The target was cysteine desulfurase from Lactobacillaceae, possibly just one domain of it.

Target sequence: MAFQKLVQVDGDSKSYEINAKIKKYSLLDLGFVKTNNGVYNLERSLDPTSPYNQGIKLKVSVSKDLDGLKMSTVTGNGLRAVNIFKREEDQPLVEQYHYLLNSLIDREVLKVHA

Starting minibinder: DSRFIKRFLRQLKKFKRKMKDEEFDEPLEDIIEFFKDARKRLYDDDDEDDIDELKEKMKQMRREMYTMYYKYKRRNQ

Here is the predicted structure of the unmutated complex.
């Protein structure tokens, strides 16, 4: 998956993009970790009841120039995509997903595409 | 490479059978599932940043396996 200007997670009705006001300190404060290649990565569990961080996660990556976005919902090992929008029992995961994304929006990292 | 991962998976399954220890059974199964998923990901995704991330995760999983192997060996001295 390449970095893109506009990302829609599989099953989501909304698309997201990098906020032009984005700042590196906001990424670090939010828990993003910078890689050796300069990419900022965040992985957050969507399932607070998982005792071993094996639950479904939100992955967010921001390019080193702060203009490219990758975003997906994945299994606990971080590798396999999961559609959290299909099953009614996954609604708590969808709620946590939105909560986390709203935190990123509030800090001017992301915005919803109109 | 896919052939490397296939060989490593066989080694992991052999280690799991040999060690037969409740402490290691679930963690080794998690590593096995990781490499199964990694093999599929390499087939489906050729983005350089994604491949680099996967390689780093594979290195971490190999270190975890060797840590378990050395712990097992100390117990059976």
């Amino acid at each position: 998956m390449a970095f893109q200007k506009l990302v829609q997670v599989d099953g989501d009705s909304k698309s997201y993009e990098i906020n032009a006001k984005i700042k590196k300190y906001s990424l670090l404060d939010l828990g993003f970790v910078k890689t050796n290649n300069g990419v900022y990565n965040l992985e957050r569990s969507l399932d607070p009841t998982s005792p071993y961080n094996q639950g479904i996660k939100l992955k967010v990556s921001v390019s080193k120039d702060l203009d490219g976005l990758k975003m997906s919902t994945v299994t606990g090992n971080g590798l396999r995509a999961v559609n959290i929008f299909k099953r009614e029992e996954d609604q708590p995961l969808v709620e946590q997903y939105h909560y986390l994304l709203n935190s990123l929006i509030d800090r001017e990292v992301l915005k919803v595409h109109a | 490479d896919s052939r490397f991962i296939k060989r490593f998976l066989r080694q992991l399954k052999k280690f799991k059978r040999k060690m037969k220890d409740e402490e290691f059974d679930e963690p080794l199964e998690d590593i096995i599932e990781f490499f199964k998923d990694a093999r599929k990901r390499l087939y489906d995704d050729d983005d350089e940043d994604d491949i680099d991330e996967l390689k780093e995760k594979m290195k971490q999983m190999r270190r975890e396996m060797y840590t378990m192997y050395y712990k097992y060996k100390r117990r059976n001295q």

All structures and outcomes here were computed predictions, and none was tested at the bench.

The first step changed the binder's E to D at position 33, in helix 2, where the glutamate only grazed the target's N77. The short version: likely no change in binding, so the starting design remained the incumbent. The variant could not be placed reliably on the target, but such a marginal contact probably left little to lose.

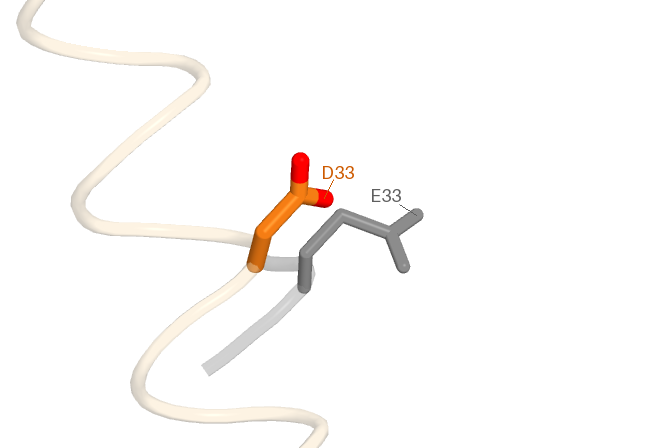
E to D at binder position 33, with the old side chain gray and the new one orange; target residues, blue in these close-ups, are too distant to appear here. In every panel, a dashed line is a polar contact in that particular model; the description keeps to bonds found in a majority of the models.

Step 2 combined D to Y at position 37 with K to N at position 57. D37 had hydrogen-bonded to the target's N77 and rested against L79 and R80, while K57, in helix 3, formed a salt bridge with the target's E43 near the like-charged K59. Introduced together, the mutations compromised predicted affinity and were dropped. No dependable pose emerged; losing either the hydrogen bond or the salt bridge could have been responsible.

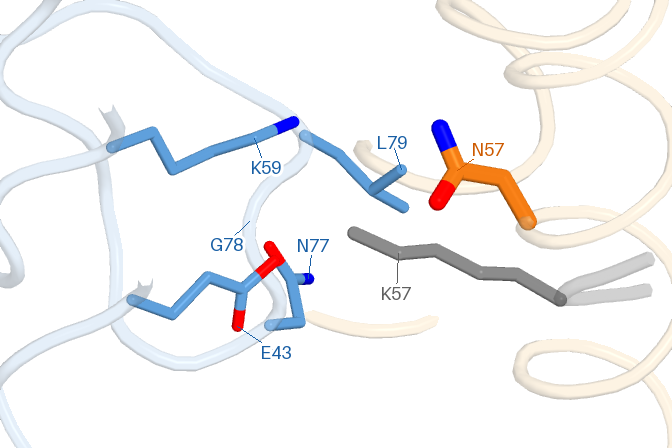
K to N at position 57, with target residues E43, K59 and L79.

Step 3 was E to D at position 26, a helix 2 residue without lasting target contact. With this mutation, engagement looked likely to be preserved, and the incumbent stayed. The pose was uncertain, but shortening an unengaged acid plausibly mattered little.

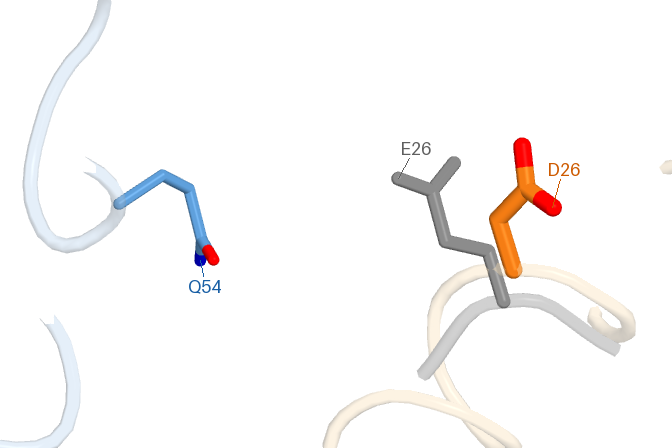
E to D at position 26, with the target's Q54.

Step 4 tried L to I at position 28, also off the interface in helix 2. According to the prediction, the variant bound no differently from the incumbent, and it was not kept. I28 stayed clear of the target. Elsewhere, the binder's R41 traded its hydrogen bond to the backbone of target L79 for packing against that residue, and the binder's D49 met target V39, apparently without net benefit.

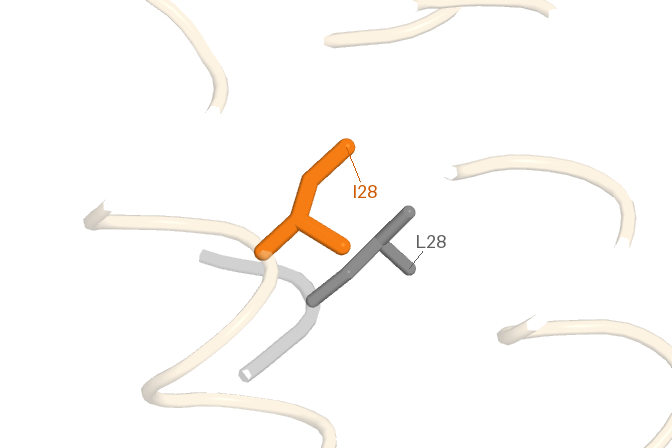
L to I at position 28, with no target residue near enough to draw.

Step 5 paired E to L at position 26, which had no regular contact, with E to D at position 53. E53, in helix 3, had formed a salt bridge with the target's K59 while lying near the like-charged E43. The variant looked like a better binder in the prediction and became the incumbent. L26 made no contact, and D53 kept the same neighbours. The binder's D49 gained target V39, while its D37 lost target R80. A shorter acid may have fitted better beside E43 and K59, but neither mutation was tested alone.

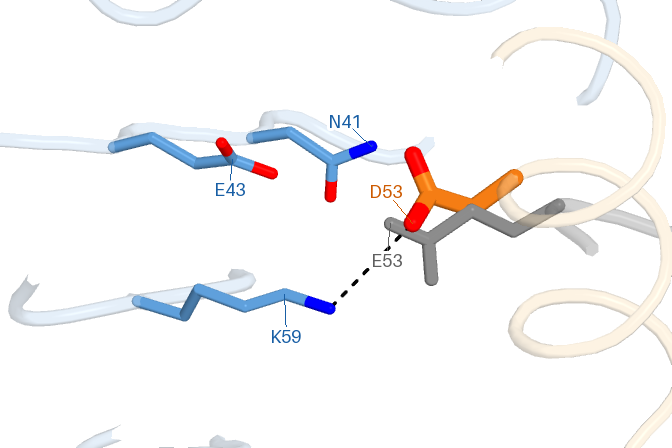
E to D at position 53, with target residues N41, E43 and K59.

Step 6 made F to Y at position 34 and A to K at position 38, both in helix 2. F34 had lain against the target's N77 and L79, and A38 had just brushed L79. The model's output was severely impaired binding, so both were discarded. There was no trustworthy pose, though a hydroxyl or a long charged side chain could have been awkward beside that hydrophobic leucine.

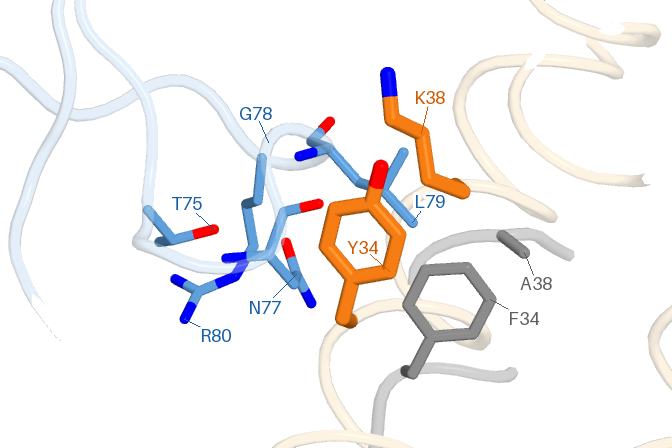
F to Y at position 34 and A to K at position 38, overlaid on the earlier design's pose, with target residues N77, L79 and R80.

Step 7 joined E to I at position 33, which skimmed the target's N77, with D to E at position 49, which sat in helix 3 against the target's F3 and V39. In short, binding was likely worse, and the incumbent stood. The model could not settle on a placement. A longer acid might have crowded that surface, but the isoleucine could not be excluded as the cause.

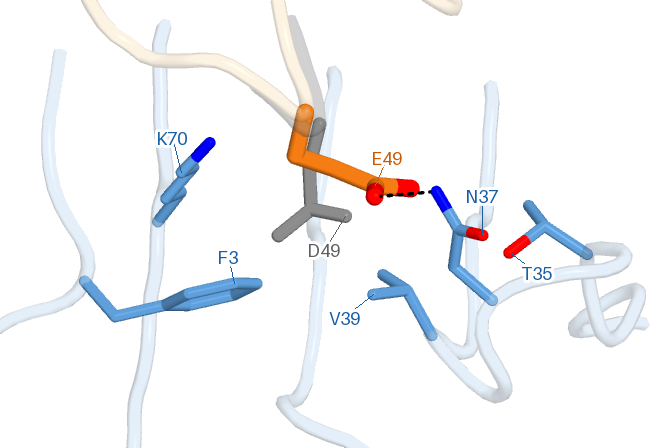
D to E at position 49, with target residues F3, N37, V39 and K70.

Step 8 brought D to H at position 47, D to N at position 49 and K to L at position 57. D47, in the loop between helices 2 and 3, had touched the target's M1 and paired with K70. D49 had contacted target F3 and V39, and K57 had paired with target E43. Predicted affinity was badly compromised, and the set was rejected. With no reliable pose, my best guess was that stripping out these charges undid the electrostatic match.

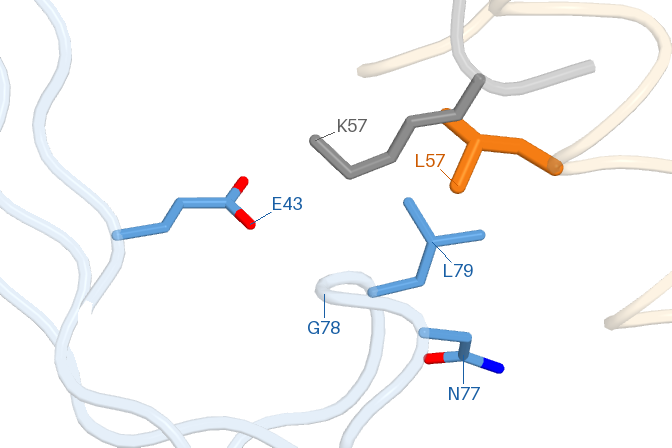
K to L at position 57, with target residues E43, N77 and L79.

Step 9 was F to L at position 34 alone, replacing the ring that leaned on the target's N77 and L79. Engagement was predicted to be greatly impaired, so phenylalanine stayed. The binding arrangement was unresolved. In this background, the smaller leucine perhaps could not reproduce the ring's fit.

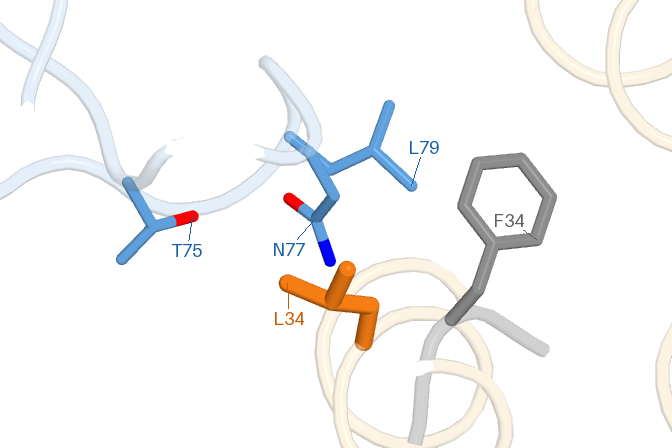
F to L at position 34, overlaid on the earlier design's pose, with target residues T75, N77 and L79.

Step 10 changed only D to H at position 49, the residue against the target's F3 and V39. According to the prediction, this variant bound far worse than the incumbent and was set aside. Its pose was doubtful, but the result suggested that the site preferred a compact acid, perhaps because the target's K70 was nearby.

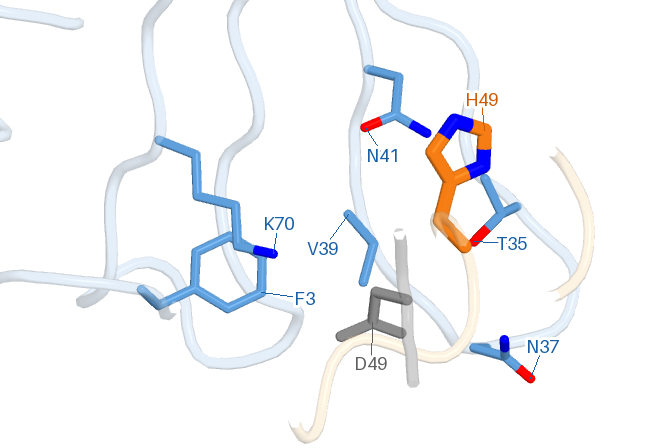
D to H at position 49, with target residues F3, N37, V39 and K70.

Step 11 combined F to W at position 34, on the target's N77 and L79, with D to P at position 49, on its F3 and V39. The variant looked like a much poorer binder in the model and was not adopted. No convincing complex formed. Tryptophan may have been too bulky, or proline may have removed a useful charge and disturbed the helix.

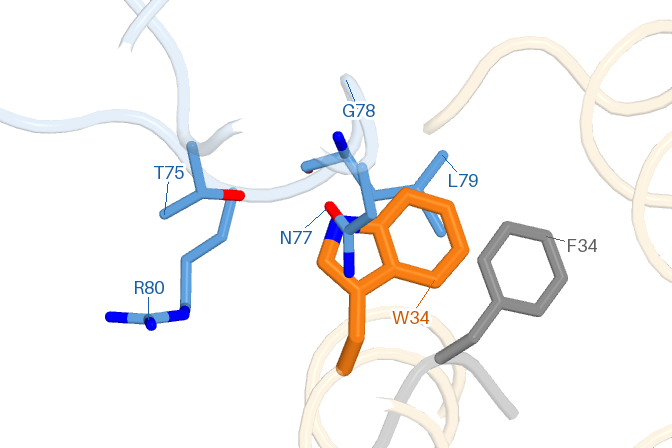
F to W at position 34, overlaid on the earlier design's pose, with target residues N77, L79 and R80.

Step 12 made F to N at position 8, in helix 1, which had no sustained contact with the target. The model returned improved binding, and this became the incumbent. N8 made no contact either, but the binder's E33 gained a salt bridge with the target's R80, and D37 again rested against R80. The effect was presumably indirect, perhaps through a shift in how the helices sat together.

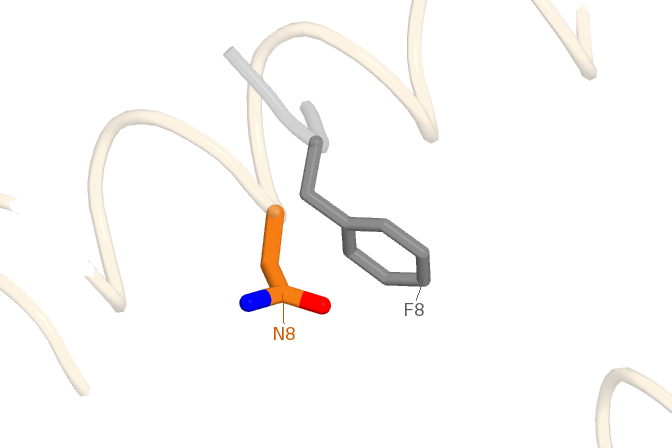
F to N at position 8, with no target residue in drawing range.

Step 13 introduced P to R at position 27, F to L at position 34 and D to E at position 45. P27 was off the interface, F34 lay on the target's L79, and the loop residue D45 hydrogen-bonded to the backbone of target M1. The short answer was likely far worse binding, and nothing was carried forward. The pose was unreliable. Leucine at 34 had already fared badly alone, although the other mutations might have contributed.

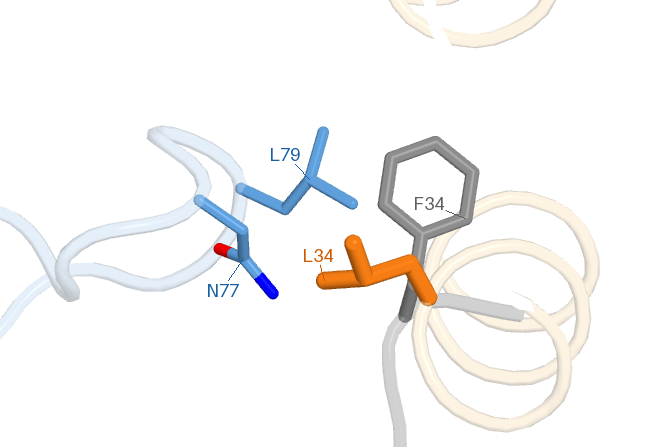
F to L at position 34, with target residues N77 and L79.

Step 14 made D to F at position 30, D to E at position 45 and T to D at position 67. D30 had only brushed the target's Q54, D45 had bonded to the backbone of target M1, and T67 was unengaged. Together they lowered predicted affinity, and the incumbent held. F30 settled against target Q54, G76 and N77, but E45 hardly reached M1, and D67 touched nothing. The binder's E33 also lost its salt bridge to R80, R41 its packing on L79, and D47 its contact with M1. Those losses probably outweighed the new aromatic contact.

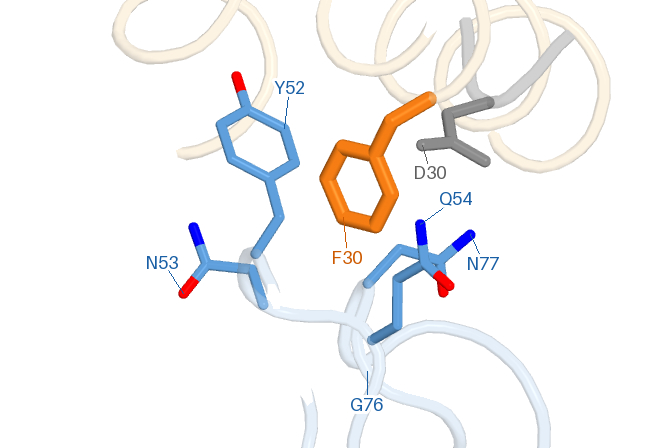
D to F at position 30, with target residues Q54, G76 and N77.

Step 15 combined L to A at position 12, F to L at position 34 and L to A at position 54. L12, in helix 1, was away from the target, while F34 and L54 both pressed on the target's L79. Engagement was predicted to be enhanced, and all three entered the incumbent. L34 contacted target N77 and L79, A54 only skimmed L79, and A12 remained unengaged. Given the earlier results for leucine at 34, context evidently mattered. Trimming position 54 may have let the helices close differently around L79, though no variant isolated that.

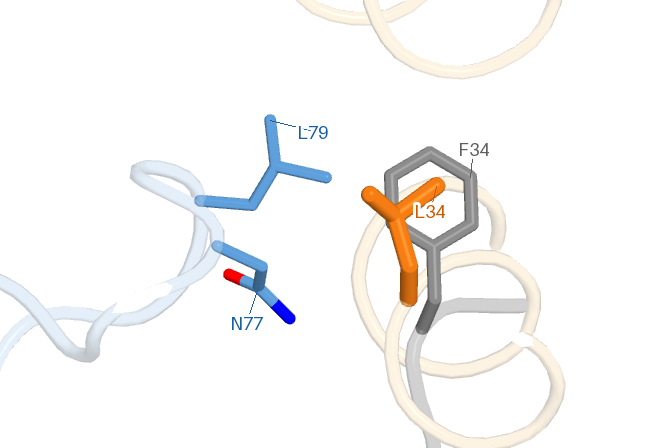
F to L at position 34, shown beside the target's N77 and L79.

Step 16 was K to E at position 71, a helix 3 residue with no persistent target contact. The prediction had it binding no differently from the incumbent, so lysine stayed. E71 was equally remote, which probably explained why reversing the charge mattered so little.

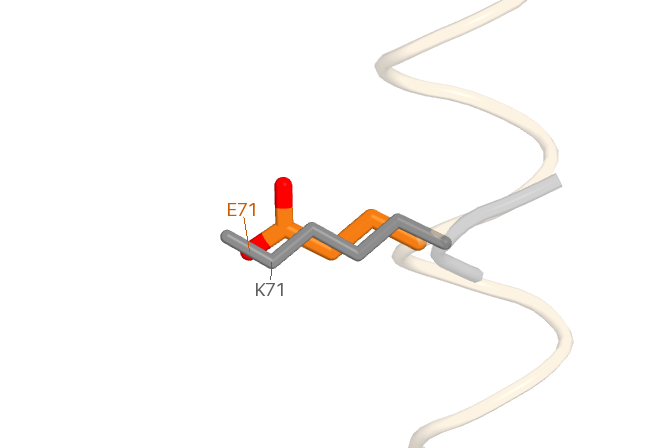
K to E at position 71, with no target residue close enough to show.

Step 17 changed R to V at position 41, in helix 2. The arginine had lain against the target's L79 and hydrogen-bonded to its backbone, but it also sat near the target's positive K59. The variant looked like a stronger binder in the model and took over as incumbent. V41 made only glancing contact with L79, and the binder's K57 lost its contacts with target N77 and G78. Relief of repulsion from K59 seemed the likeliest benefit.

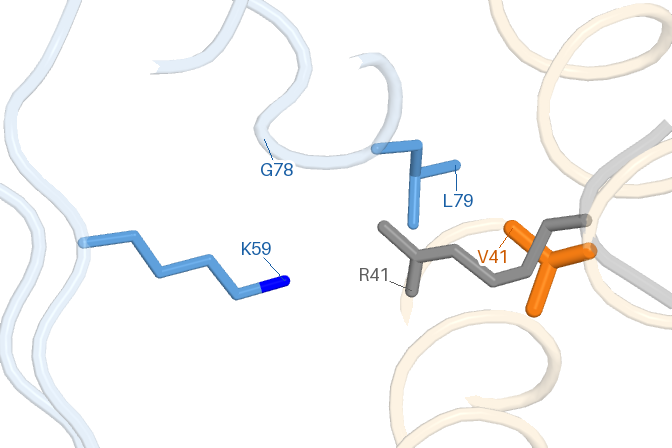
R to V at position 41, with target residues K59, G78 and L79.

Step 18 paired D to A at position 30, which grazed the target's Q54, with L to F at position 34, which contacted N77 and L79. The model reported impaired binding, and both were dropped. A30 lost touch with the target, F34 kept the same partners, and the binder's V41 sat more firmly on L79. The contacts gave no clear explanation; the ring may no longer have suited this background, or D30 may have mattered more than it appeared to.

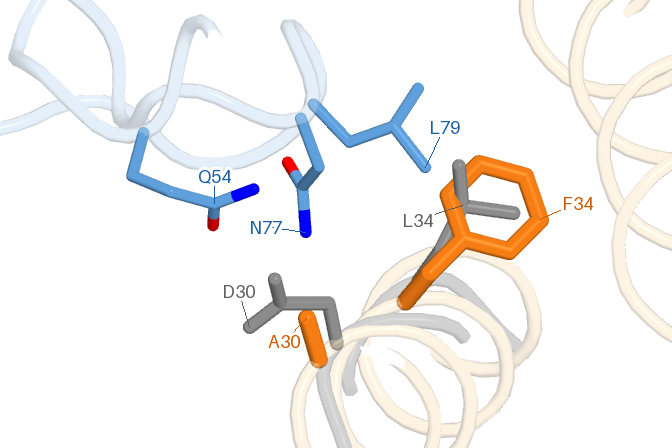
L to F at position 34 and D to A at position 30, with target residues Q54, N77 and L79.

Step 19 was D to E at position 50, in helix 3, where the aspartate hydrogen-bonded to the backbone of the target's M1 and formed a salt bridge with K70. In brief, binding was likely worse, and the incumbent stayed. E50 paired with both target K59 and K70 but gave up the M1 bond, suggesting that the short side chain's geometry was worth more than another charge partner.

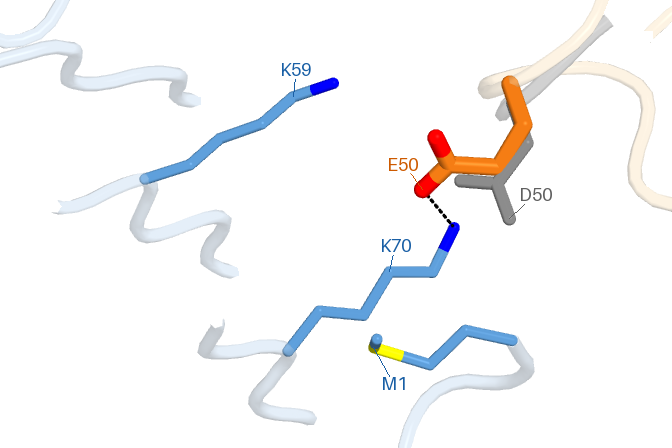
D to E at position 50, with target residues M1, K59 and K70.

The best design was therefore the one from step 17, with a confidently modelled interface and far better predicted binding than the start. It carried F to N at position 8, L to A at 12, E to L at 26, F to L at 34, R to V at 41, E to D at 53 and L to A at 54.

Final sequence: DSRFIKRNLRQAKKFKRKMKDEEFDLPLEDIIELFKDARKVLYDDDDEDDIDDAKEKMKQMRREMYTMYYKYKRRNQ

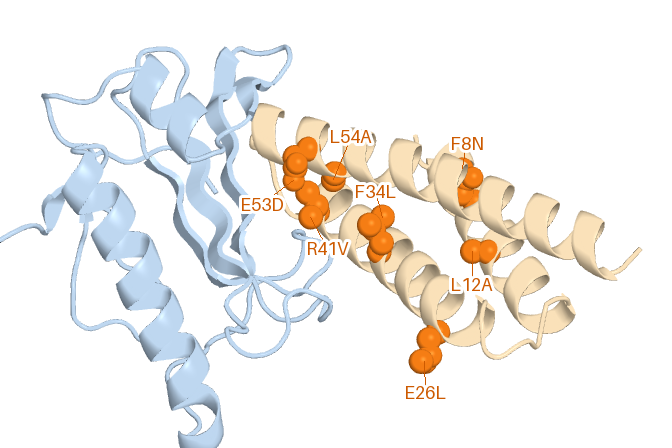
The final complex, with the target pale blue, the binder pale orange and side chains that differ from the start as orange spheres.

Overall, the predictions favored a binder that combined short acids with a hydrophobic fit around the target's L79. The binder's D45 and D50 hydrogen-bonded to the backbone of target M1, D47 and D50 paired with K70, D49 and D52 hydrogen-bonded to N37, and D53 paired with K59. The binder's K57 supplied a positive partner for target E43, while D37 bonded to N77 and paired with R80. Position 34 favored a nonpolar side chain against N77 and L79, with phenylalanine preferred in the earlier designs and leucine working once positions 12 and 54 were alanine. At position 41, a small neutral residue was favored over arginine near the target's K59.

The predictions argued against replacing D49, lengthening D50 or shrinking F34 on its own. On weaker evidence from combined mutations, they also disfavored lengthening D45, removing the charges at 37, 47 or 57, and putting tyrosine or tryptophan at 34.